# Designing an antibody Fv against a bacterial DUF3489 protein

The target is a bacterial DUF3489 domain-containing protein.

Target sequence: MASEKIEVENVNHPGKTNRVDAAKYRAARAAMLKLLPKKAPGMTQHEMMVAMRDALPESLFPGTTTSWWMKTVQLDLEAKGLVVREATKPLRWRKK

Starting Fv, numbered sequentially along each chain: VH: EVQLVQSGAEVKKPGESLKISCKGSGYTSTQLWIGWVRQMPGKGLEWMGIIYLDAGIKRYSPSFQGQVTISADKSITTAYLQWSSLKASDTAMYYCARRDLNTDLDYWGQGTLVTVSS VL: DIVMTQTPLSSPVTLGQPASISCRSSQSLLYDDGIHMLSWLQQRPGQPPRLLIYDASNRASGVPDRFSGSGAGTDFTLKISRVEAEDVGVYYCMQYYSAPRTFGGGTKVEIK

This is the structural model for those sequences.
């Protein structure tokens, strides 16, 4: 059976969606939401990438695929208003 | 200031269980990660795994998966390392160390010496 | 697992002279944000390890400026410009590019 796909948005490309593996998306989304703070200061992309590498199951994310999934989930959740970016240098993200 | 205080030295026999602790202080606990590192007598350092205290997310080194249990109680800012059945080869110094948002293993506990002998 | 190879195993140094420790990784530690995910630790006799350098070249808080880190990709160096008596101990490199974290075998710095 073909694996389930889910549509994701990208805050940088409104109105466009991509289809991605649903099991990987859900696992990455769950991890990101557990890791991001609700209060400022949020996390930088580097901080989130490091944390996500420890948080994600190896069986679903072998090797170096974590960065792609982190960015995919971040852009989708930002498009949906569940994640906000803070105008800091470097940029930071937190839960809304 | 950040401090990690570990439980005291242990002398055990093979087959016994053991749970050692690492208590953090001087810290907001919302982003506290605690890693465990083994140092066998006269040897180098071995990363055992890590836990995020707030959400309980953990990752083991493959070498230690199934050999130990890492756990936490966020209400007292404490991480645990636990064996169900100790072996003589578990004799070592065990360190806990934290990760903050920018650096890995930047503060270290004082160590817990575990001696397993008949 | 990323293999970390340290040289030398032992570095006896005259007080006030420089020391240089090399660390090589089995793959690049360069992350896609431009950061080299490599740390140096110092373990003085009878003490827990202490962070000296992170991200290959950044000194941790409270670390004297005689300690410096450099390198890129797979090849990294820790230098002590003038060794002091308090610098005696074992030095480890550690990668945190991926789990499991892995350490070099250590370099013992001692006064001759």
């Amino acid at each position: 059976m073909a694996s389930e796909k889910i549509e994701v948005e990208n805050v940088n490309h409104p109105g466009k969606t991509n289809r991605v593996d649903a099991a990987k998306y859900r696992a990455a989304r769950a991890a990101m939401l557990k890791l991001l703070p609700k209060k400022a200061p949020g996390m930088t992309q580097h901080e989130m990438m490091v944390a996500m590498r420890d948080a994600l199951p190896e069986s679903l994310f072998p090797g170096t695929t974590t960065s792609w999934w982190m960015k995919t989930v971040q852009l989708d959740l930002e498009a949906k208003g569940l994640v906000v970016r803070e105008a800091t240098k470097p940029l930071r993200w937190r839960k809304k | 200031e950040v401090q990690l205080v570990q439980s005291g030295a242990e002398v055990k026999k093979p087959g016994e269980s053991l749970k050692i602790s690492c208590k953090g202080s001087g810290y907001t606990s919302t982003q506290l990660w605690i890693g465990w590192v083994r140092q066998m007598p006269g040897k180098g350092l071995e990363w055992m795994g890590i836990i995020y205290l707030d959400a309980g997310i953990k990752r083991y080194s493959p070498s230690f998966q199934g050999q130990v249990t890492i756990s936490a109680d966020k209400s007292i800012t404490t991480a645990y390392l636990q064996w169900s059945s100790l072996k003589a080869s578990d004799t070592a110094m065990y360190y806990c160390a934290r990760r903050d948002l920018n650096t890995d293993l930047d503060y270290w506990g004082q160590g817990t010496l575990v001696t397993v002998s008949s | 697992d990323i293999v970390m190879t340290q040289t030398p195993l032992s570095s006896p140094v005259t007080l006030g002279q420089p020391a240089s420790i090399s660390c090589r990784s089995s793959q690049s530690l360069l992350y896609d944000d431009g950061i080299h995910m490599l740390s140096w630790l110092q373990q003085r006799p009878g003490q827990p390890p202490r962070l000296l350098i992170y991200d290959a070249s950044n000194r941790a808080s409270g670390v004297p400026d005689r300690f410096s880190g450099s390198g890129a990709g797979t090849d990294f160096t820790l230098k002590i410009s003038r060794v002091e008596a308090e610098d005696v101990g074992v030095y480890y490199c550690m990668q945190y590019y991926s789990a499991p974290r892995t350490f070099g075998g250590g370099t013992k710095v001692e006064i001759k």

Every structure and binding outcome described here is a computed prediction, not a measurement.

## The heavy-chain loops and the target's helices

The first candidate carries H:I57→T in CDR-H2 (H: and L: mark the binder's heavy and light chains, and target residues have no prefix). The isoleucine rests against K34, L35 and A55. Predicted binding shows a loss relative to the starting design, which remains the incumbent, the best design so far. Threonine reaches only A55, probably because a smaller, more polar side chain covers this largely nonpolar patch poorly.

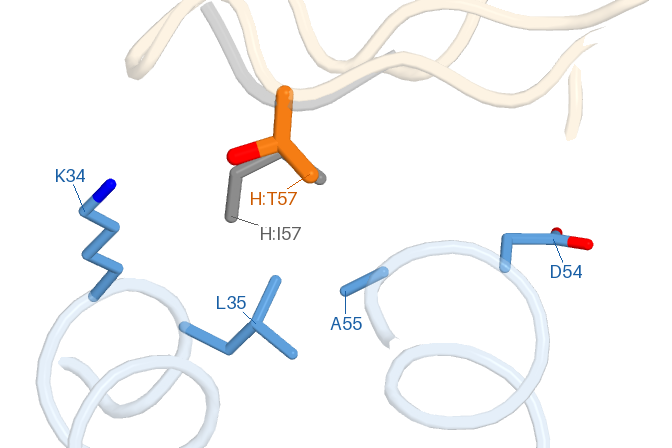
H:I57→T beside K34, L35, D54 and A55, with the old side chain gray, the new one orange and target residues blue. The close-ups each come from a single predicted structure, whose polar contacts are dashed; only those that persist from model to model count as bonds in the text.

The next candidate combines H:Y52→V, H:I57→V and L:Y31→I. H:Y52 lies against L35, H:I57 spans K34, L35 and A55, and L:Y31 in CDR-L1 meets M49 and R53. This variant is predicted to bind about as well as the incumbent, which stays. Neither valine holds L35, and L:I31 keeps only M49. Contacts gained elsewhere, including a hydrogen bond from H:N102 to E47, may offset the lost packing.

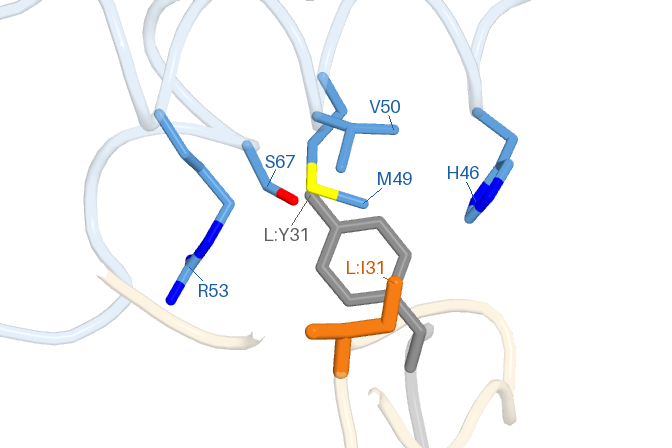
L:Y31→I with H46, M49, V50, R53 and S67.

H:L101→S replaces a CDR-H3 leucine that leans on E47. The model gives no real change in binding, so leucine stays. Serine still touches E47 and adds a hydrogen bond to it, plausibly an even trade for the lost nonpolar surface.

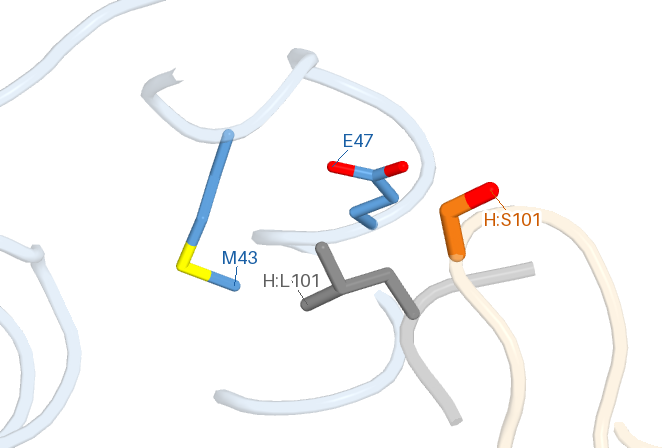
H:L101→S near M43 and E47.

H:I50→R alters a CDR-H2 residue that sits against D54. The result is a large predicted loss, and the substitution is dropped. The model cannot place this variant on the target reliably. Arginine might seem a natural partner for aspartate, but H:R99 and L:R101 already pair with D54, so another long, positive side chain may crowd the site.

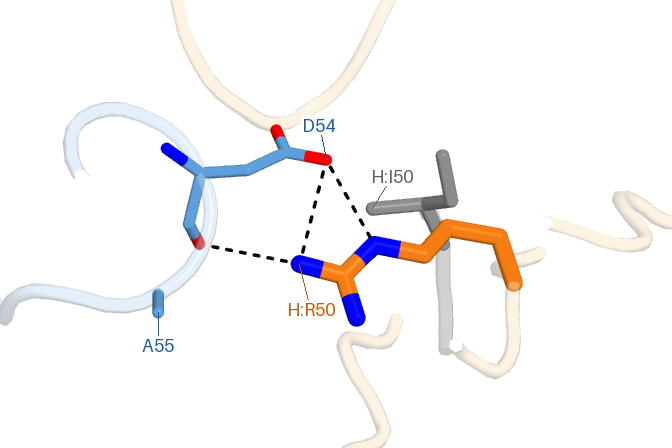
H:I50→R near D54 and A55.

## Aromatic contacts and the surroundings of D54

H:Q31→K, H:Y52→F and L:Y31→F arrive together. H:Q31 in CDR-H1 only grazes M43, H:Y52 touches L35, and L:Y31 touches M49 and R53. This candidate is predicted to bind far better and becomes the incumbent.

H:K31 hydrogen-bonds to the backbone of K34 and lies along L36 and P37, despite the nearby positive charge of K95. H:F52 keeps L35, while L:F31 settles against H46 and M49. Lysine's reach may supply a new anchor, and rings without hydroxyls may suit these nonpolar surfaces, but no single substitution can take the credit.

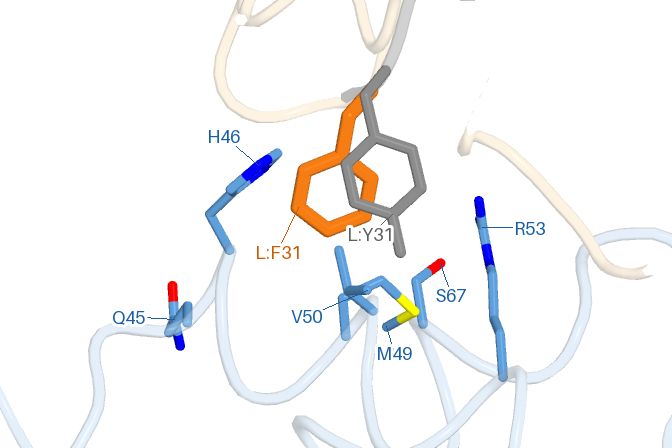
L:Y31→F among Q45, H46, M49, V50, R53 and S67.

H:R99→S removes a CDR-H3 arginine that touches V50 and forms a salt bridge with D54. Computed binding increases, and the substitution is carried forward. Serine makes no lasting target contact, but H:L101 now meets E47 and V50 and hydrogen-bonds through its backbone to H46. Removing the bulky arginine probably lets the loop settle closer, while D54 still has L:R101 as a partner.

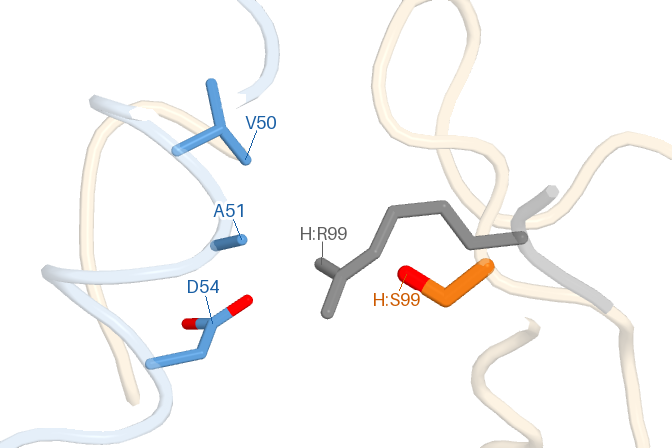
H:R99→S beside V50, A51 and D54.

The next candidate makes H:W33→Y, L:S98→M and L:R101→S. The tryptophan covers L35, A51, D54 and A55, L:S98 brushes R53, and L:R101 forms the salt bridge with D54. Predicted binding falls far below that of the incumbent, which is kept. No dependable bound arrangement emerges, so the new contacts are unknown. Shrinking the central ring and removing D54's remaining charged partner are both plausible causes.

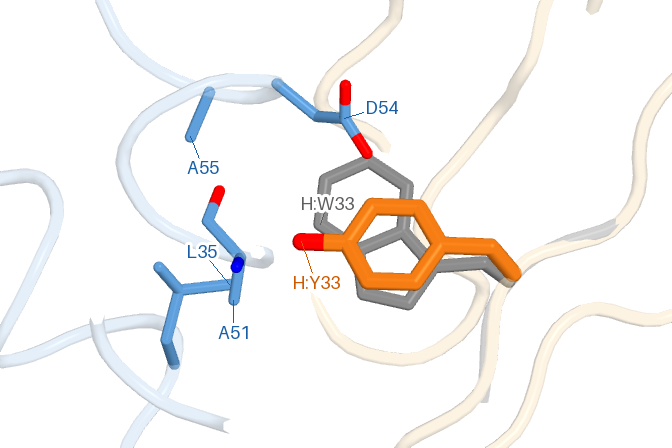
H:W33→Y with L35, A51, D54 and A55, the variant laid onto the earlier design's pose.

H:F52→W, L:F31→Y and L:Y96→Q change three aromatic residues. H:F52 touches L35, L:F31 now contacts H46, M49, V50 and R53, and the backbone of L:Y96 hydrogen-bonds to R53. This variant is expected to bind far worse and is set aside.

H:W52 adds contact with M43 and a hydrogen bond to the K34 backbone, and L:Y31 keeps the same neighbours. However, L:Q96 lets go of the target, H:W33 loses L35, and H:L101 loses V50 and its bond to H46. Local gains seem to be outweighed by disturbance across the interface.

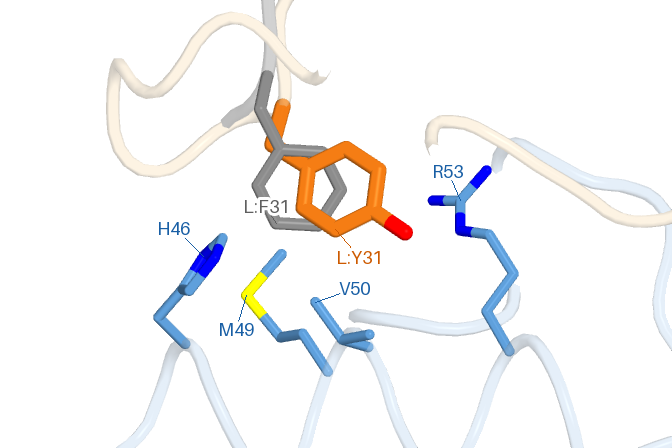
L:F31→Y against H46, M49, V50 and R53.

Another candidate joins H:F52→Y and L:F31→Y with L:M37→L. The phenylalanines make the contacts just described, and the methionine rests on H46. The modelled change is a large decrease in binding, so none is kept. H:Y52 still meets L35, but L:Y31 retains only M49, and L:L37 leaves H46 and merely skims R53. H:K31 also loses its bond to K34, and H:W33 loses L35. The result fits a preference for phenylalanine, although the methionine's removal could matter as much.

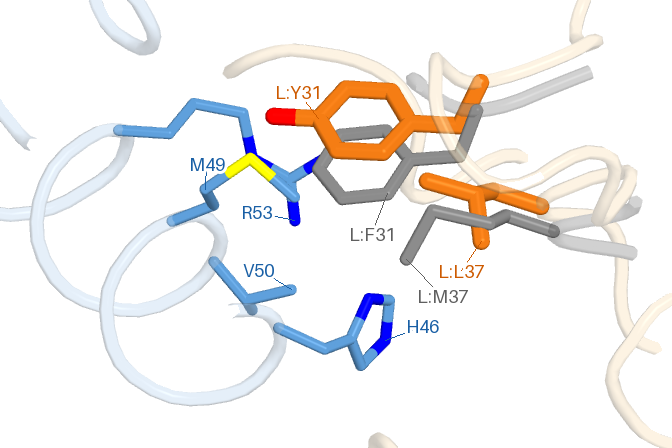
L:F31→Y and L:M37→L with H46, M49, V50 and R53.

## CDR-L3 and the contacts around it

L:A99→S adds a hydroxyl to a CDR-L3 alanine that just reaches D54. The outcome is a predicted loss, and alanine stays. Serine touches D54 just as lightly, while H:L101 loses its backbone bond to H46. The hydroxyl finds no evident target partner, so shedding its water may be an unrewarded cost.

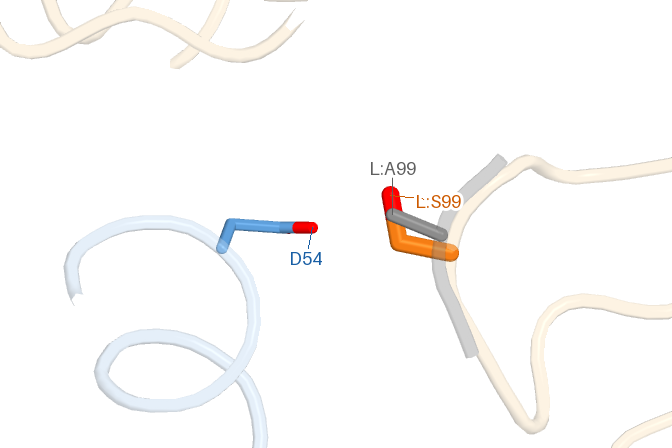
L:A99→S beside D54.

H:I57→L, L:D33→E and L:S98→R come next. H:I57 covers K34, L35 and A55, L:D33 touches and hydrogen-bonds to H46, and L:S98 lies at the edge of R53. This variant is predicted to bind far worse, leaving the incumbent in place. Leucine misses A55, the longer glutamate loses the H46 bond, and arginine brings positive charge close to R53. Any of these could contribute, since even conservative substitutions change shape and reach.

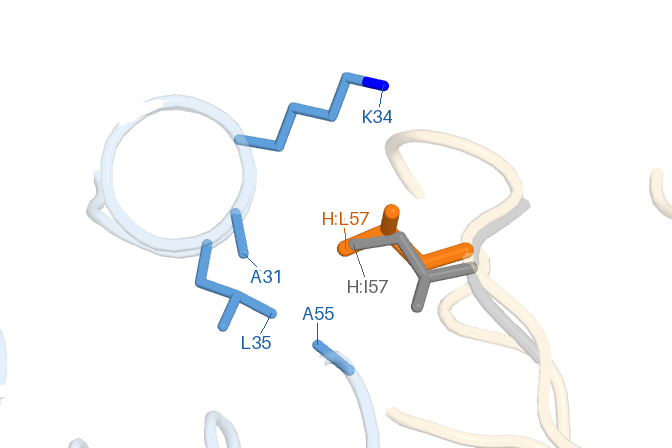
H:I57→L with A31, K34, L35 and A55.

The following candidate carries H:I57→Q, H:N102→D and L:Y96→F. H:I57 has the same neighbours, H:N102 hydrogen-bonds to E47, and L:Y96 holds R53 through its backbone. Computed binding decreases sharply, and the incumbent stands. Glutamine keeps only A55, and aspartate sets a negative charge beside E47. L:F96 preserves the backbone bond and adds V50, which makes the heavy-chain substitutions the likelier causes, though neither is isolated.

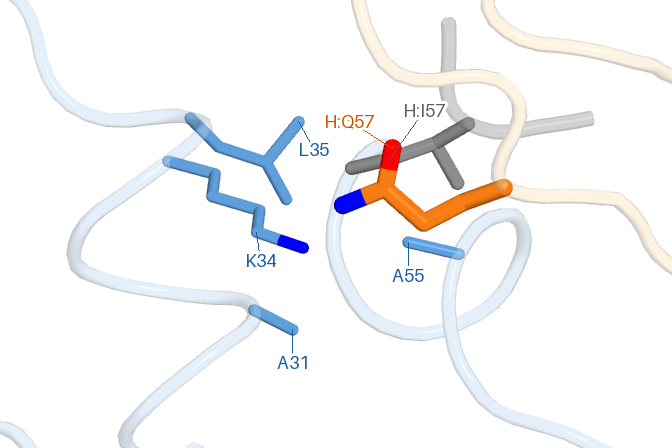
H:I57→Q with A31, K34, L35 and A55.

L:Y97→R changes another residue whose backbone hydrogen-bonds to R53. The result is a predicted gain, and this candidate becomes the incumbent. Arginine keeps the same bond, which needs no particular side chain. The contacts do not explain the improvement.

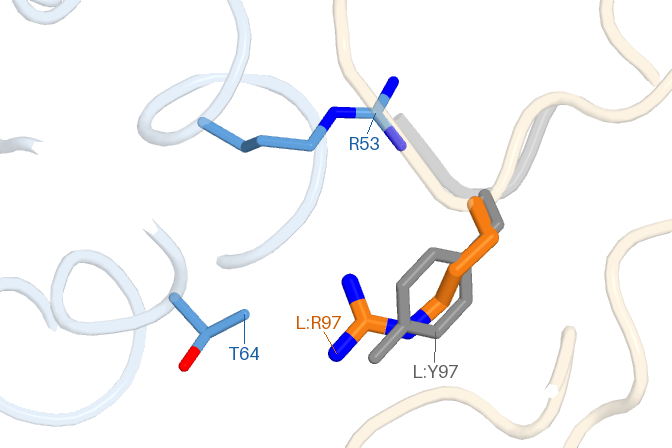
L:Y97→R near R53 and T64.

## CDR-H3 beside E47

H:T103→P alters a residue with no persistent target contact. The variant is expected to bind about the same, so threonine stays. Proline is also out of contact, but its constrained backbone appears to shift the loop. H:L101 loses E47, V50 and A51, while H:D100 picks up V50 and nears the like-charged D54, and H:R59 gains contact with D54. These changes may roughly cancel.

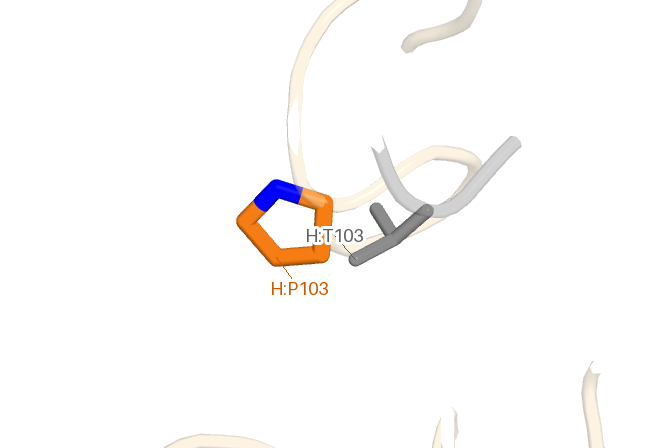
H:T103→P, with no target residue close enough to be drawn.

H:N102→S shortens the asparagine that lies against E47 and hydrogen-bonds to it. The predicted change is a large decrease, and asparagine is retained. Serine hardly reaches E47, and neighbouring H:L101 loses V50 and A51. The amide probably has the length needed to donate a hydrogen bond to the carboxylate while steadying the loop against the helix.

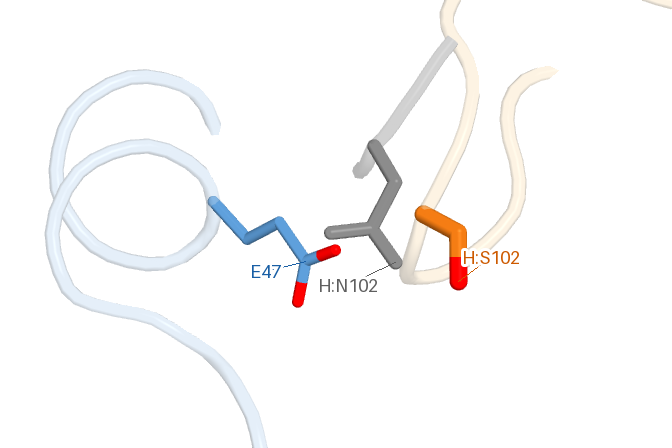
H:N102→S beside E47, with the old binder laid onto the new pose.

## CDR-L3 beside R53

L:A99→S is tried again, now in an incumbent whose alanine sits against R53. Predicted binding shows a loss, so alanine remains. Serine makes only glancing contact with R53. The same outcome in two backgrounds suggests that a plain methyl group suits this spot better than a polar one.

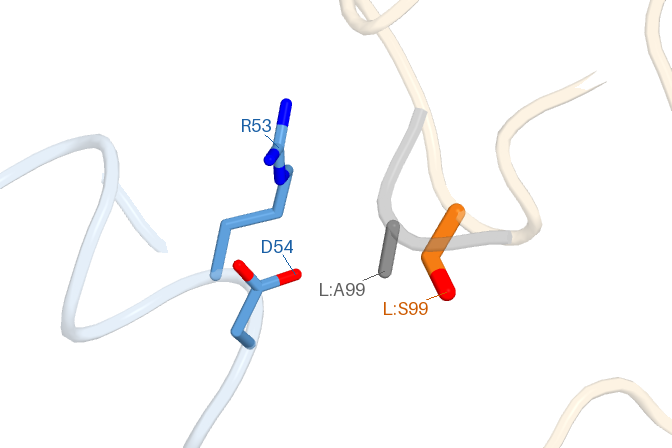
L:A99→S near R53 and D54.

L:P100→L replaces a proline that has no stable contact with the target. This variant is predicted to bind about equally well and is not adopted. Leucine does not engage the target either, which probably explains the tolerance.

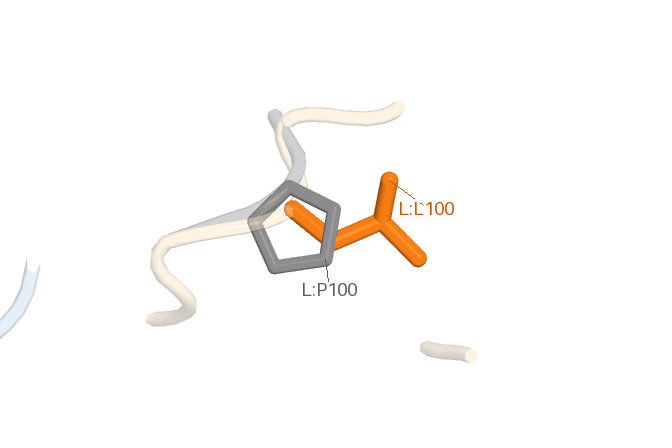
L:P100→L, with no target residue near enough to appear.

## The whole interface

The best design overall carries H:Q31→K, H:Y52→F, H:R99→S, L:Y31→F and L:Y97→R. It is predicted to bind far better than the start, and its interface is modelled with confidence.

Final Fv: VH: EVQLVQSGAEVKKPGESLKISCKGSGYTSTKLWIGWVRQMPGKGLEWMGIIFLDAGIKRYSPSFQGQVTISADKSITTAYLQWSSLKASDTAMYYCARSDLNTDLDYWGQGTLVTVSS VL: DIVMTQTPLSSPVTLGQPASISCRSSQSLLFDDGIHMLSWLQQRPGQPPRLLIYDASNRASGVPDRFSGSGAGTDFTLKISRVEAEDVGVYYCMQYRSAPRTFGGGTKVEIK

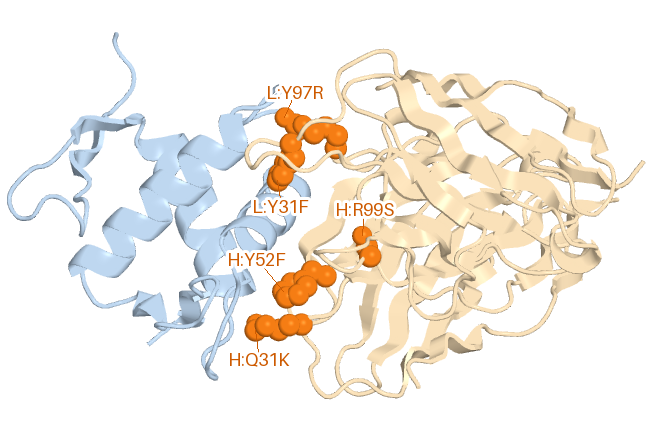
The final complex, with the target pale blue, the binder pale orange and side chains that differ from the start as orange spheres.

The predictions favor nonpolar cover over the patch around L35 and A55, supplied by H:W33, H:F52 and the branched H:I57, with H:K31 reaching the K34 backbone. Around H46 and M49, they favor L:F31, L:I35 and L:M37 for packing and the short carboxylate of L:D33 for hydrogen bonding. Most of these preferences rest on contacts or combined substitutions, so their individual weights are uncertain.

At the charged residues, the favored arrangement is a neutral amide at H:N102 for E47, arginines at L:R101 for D54 and H:R59 for E58, and backbone bonds from L:Y96 and L:R97 to R53. Single substitutions support a small side chain at H:99, alanine at L:99 and arginine over tyrosine at L:97. H:101, H:103 and L:100 tolerate the replacements tried.

The predictions argue against a polar residue at H:57, arginine at H:50, serine at L:99 and a shorter side chain at H:102. Less directly, they also disfavor an acid at H:102 and arginine at L:98, each of which faces a like charge. Opposite charge alone is no guarantee, however: beside D54, the predictions favor giving up the H:R99 salt bridge, apparently so that CDR-H3 can fit more closely.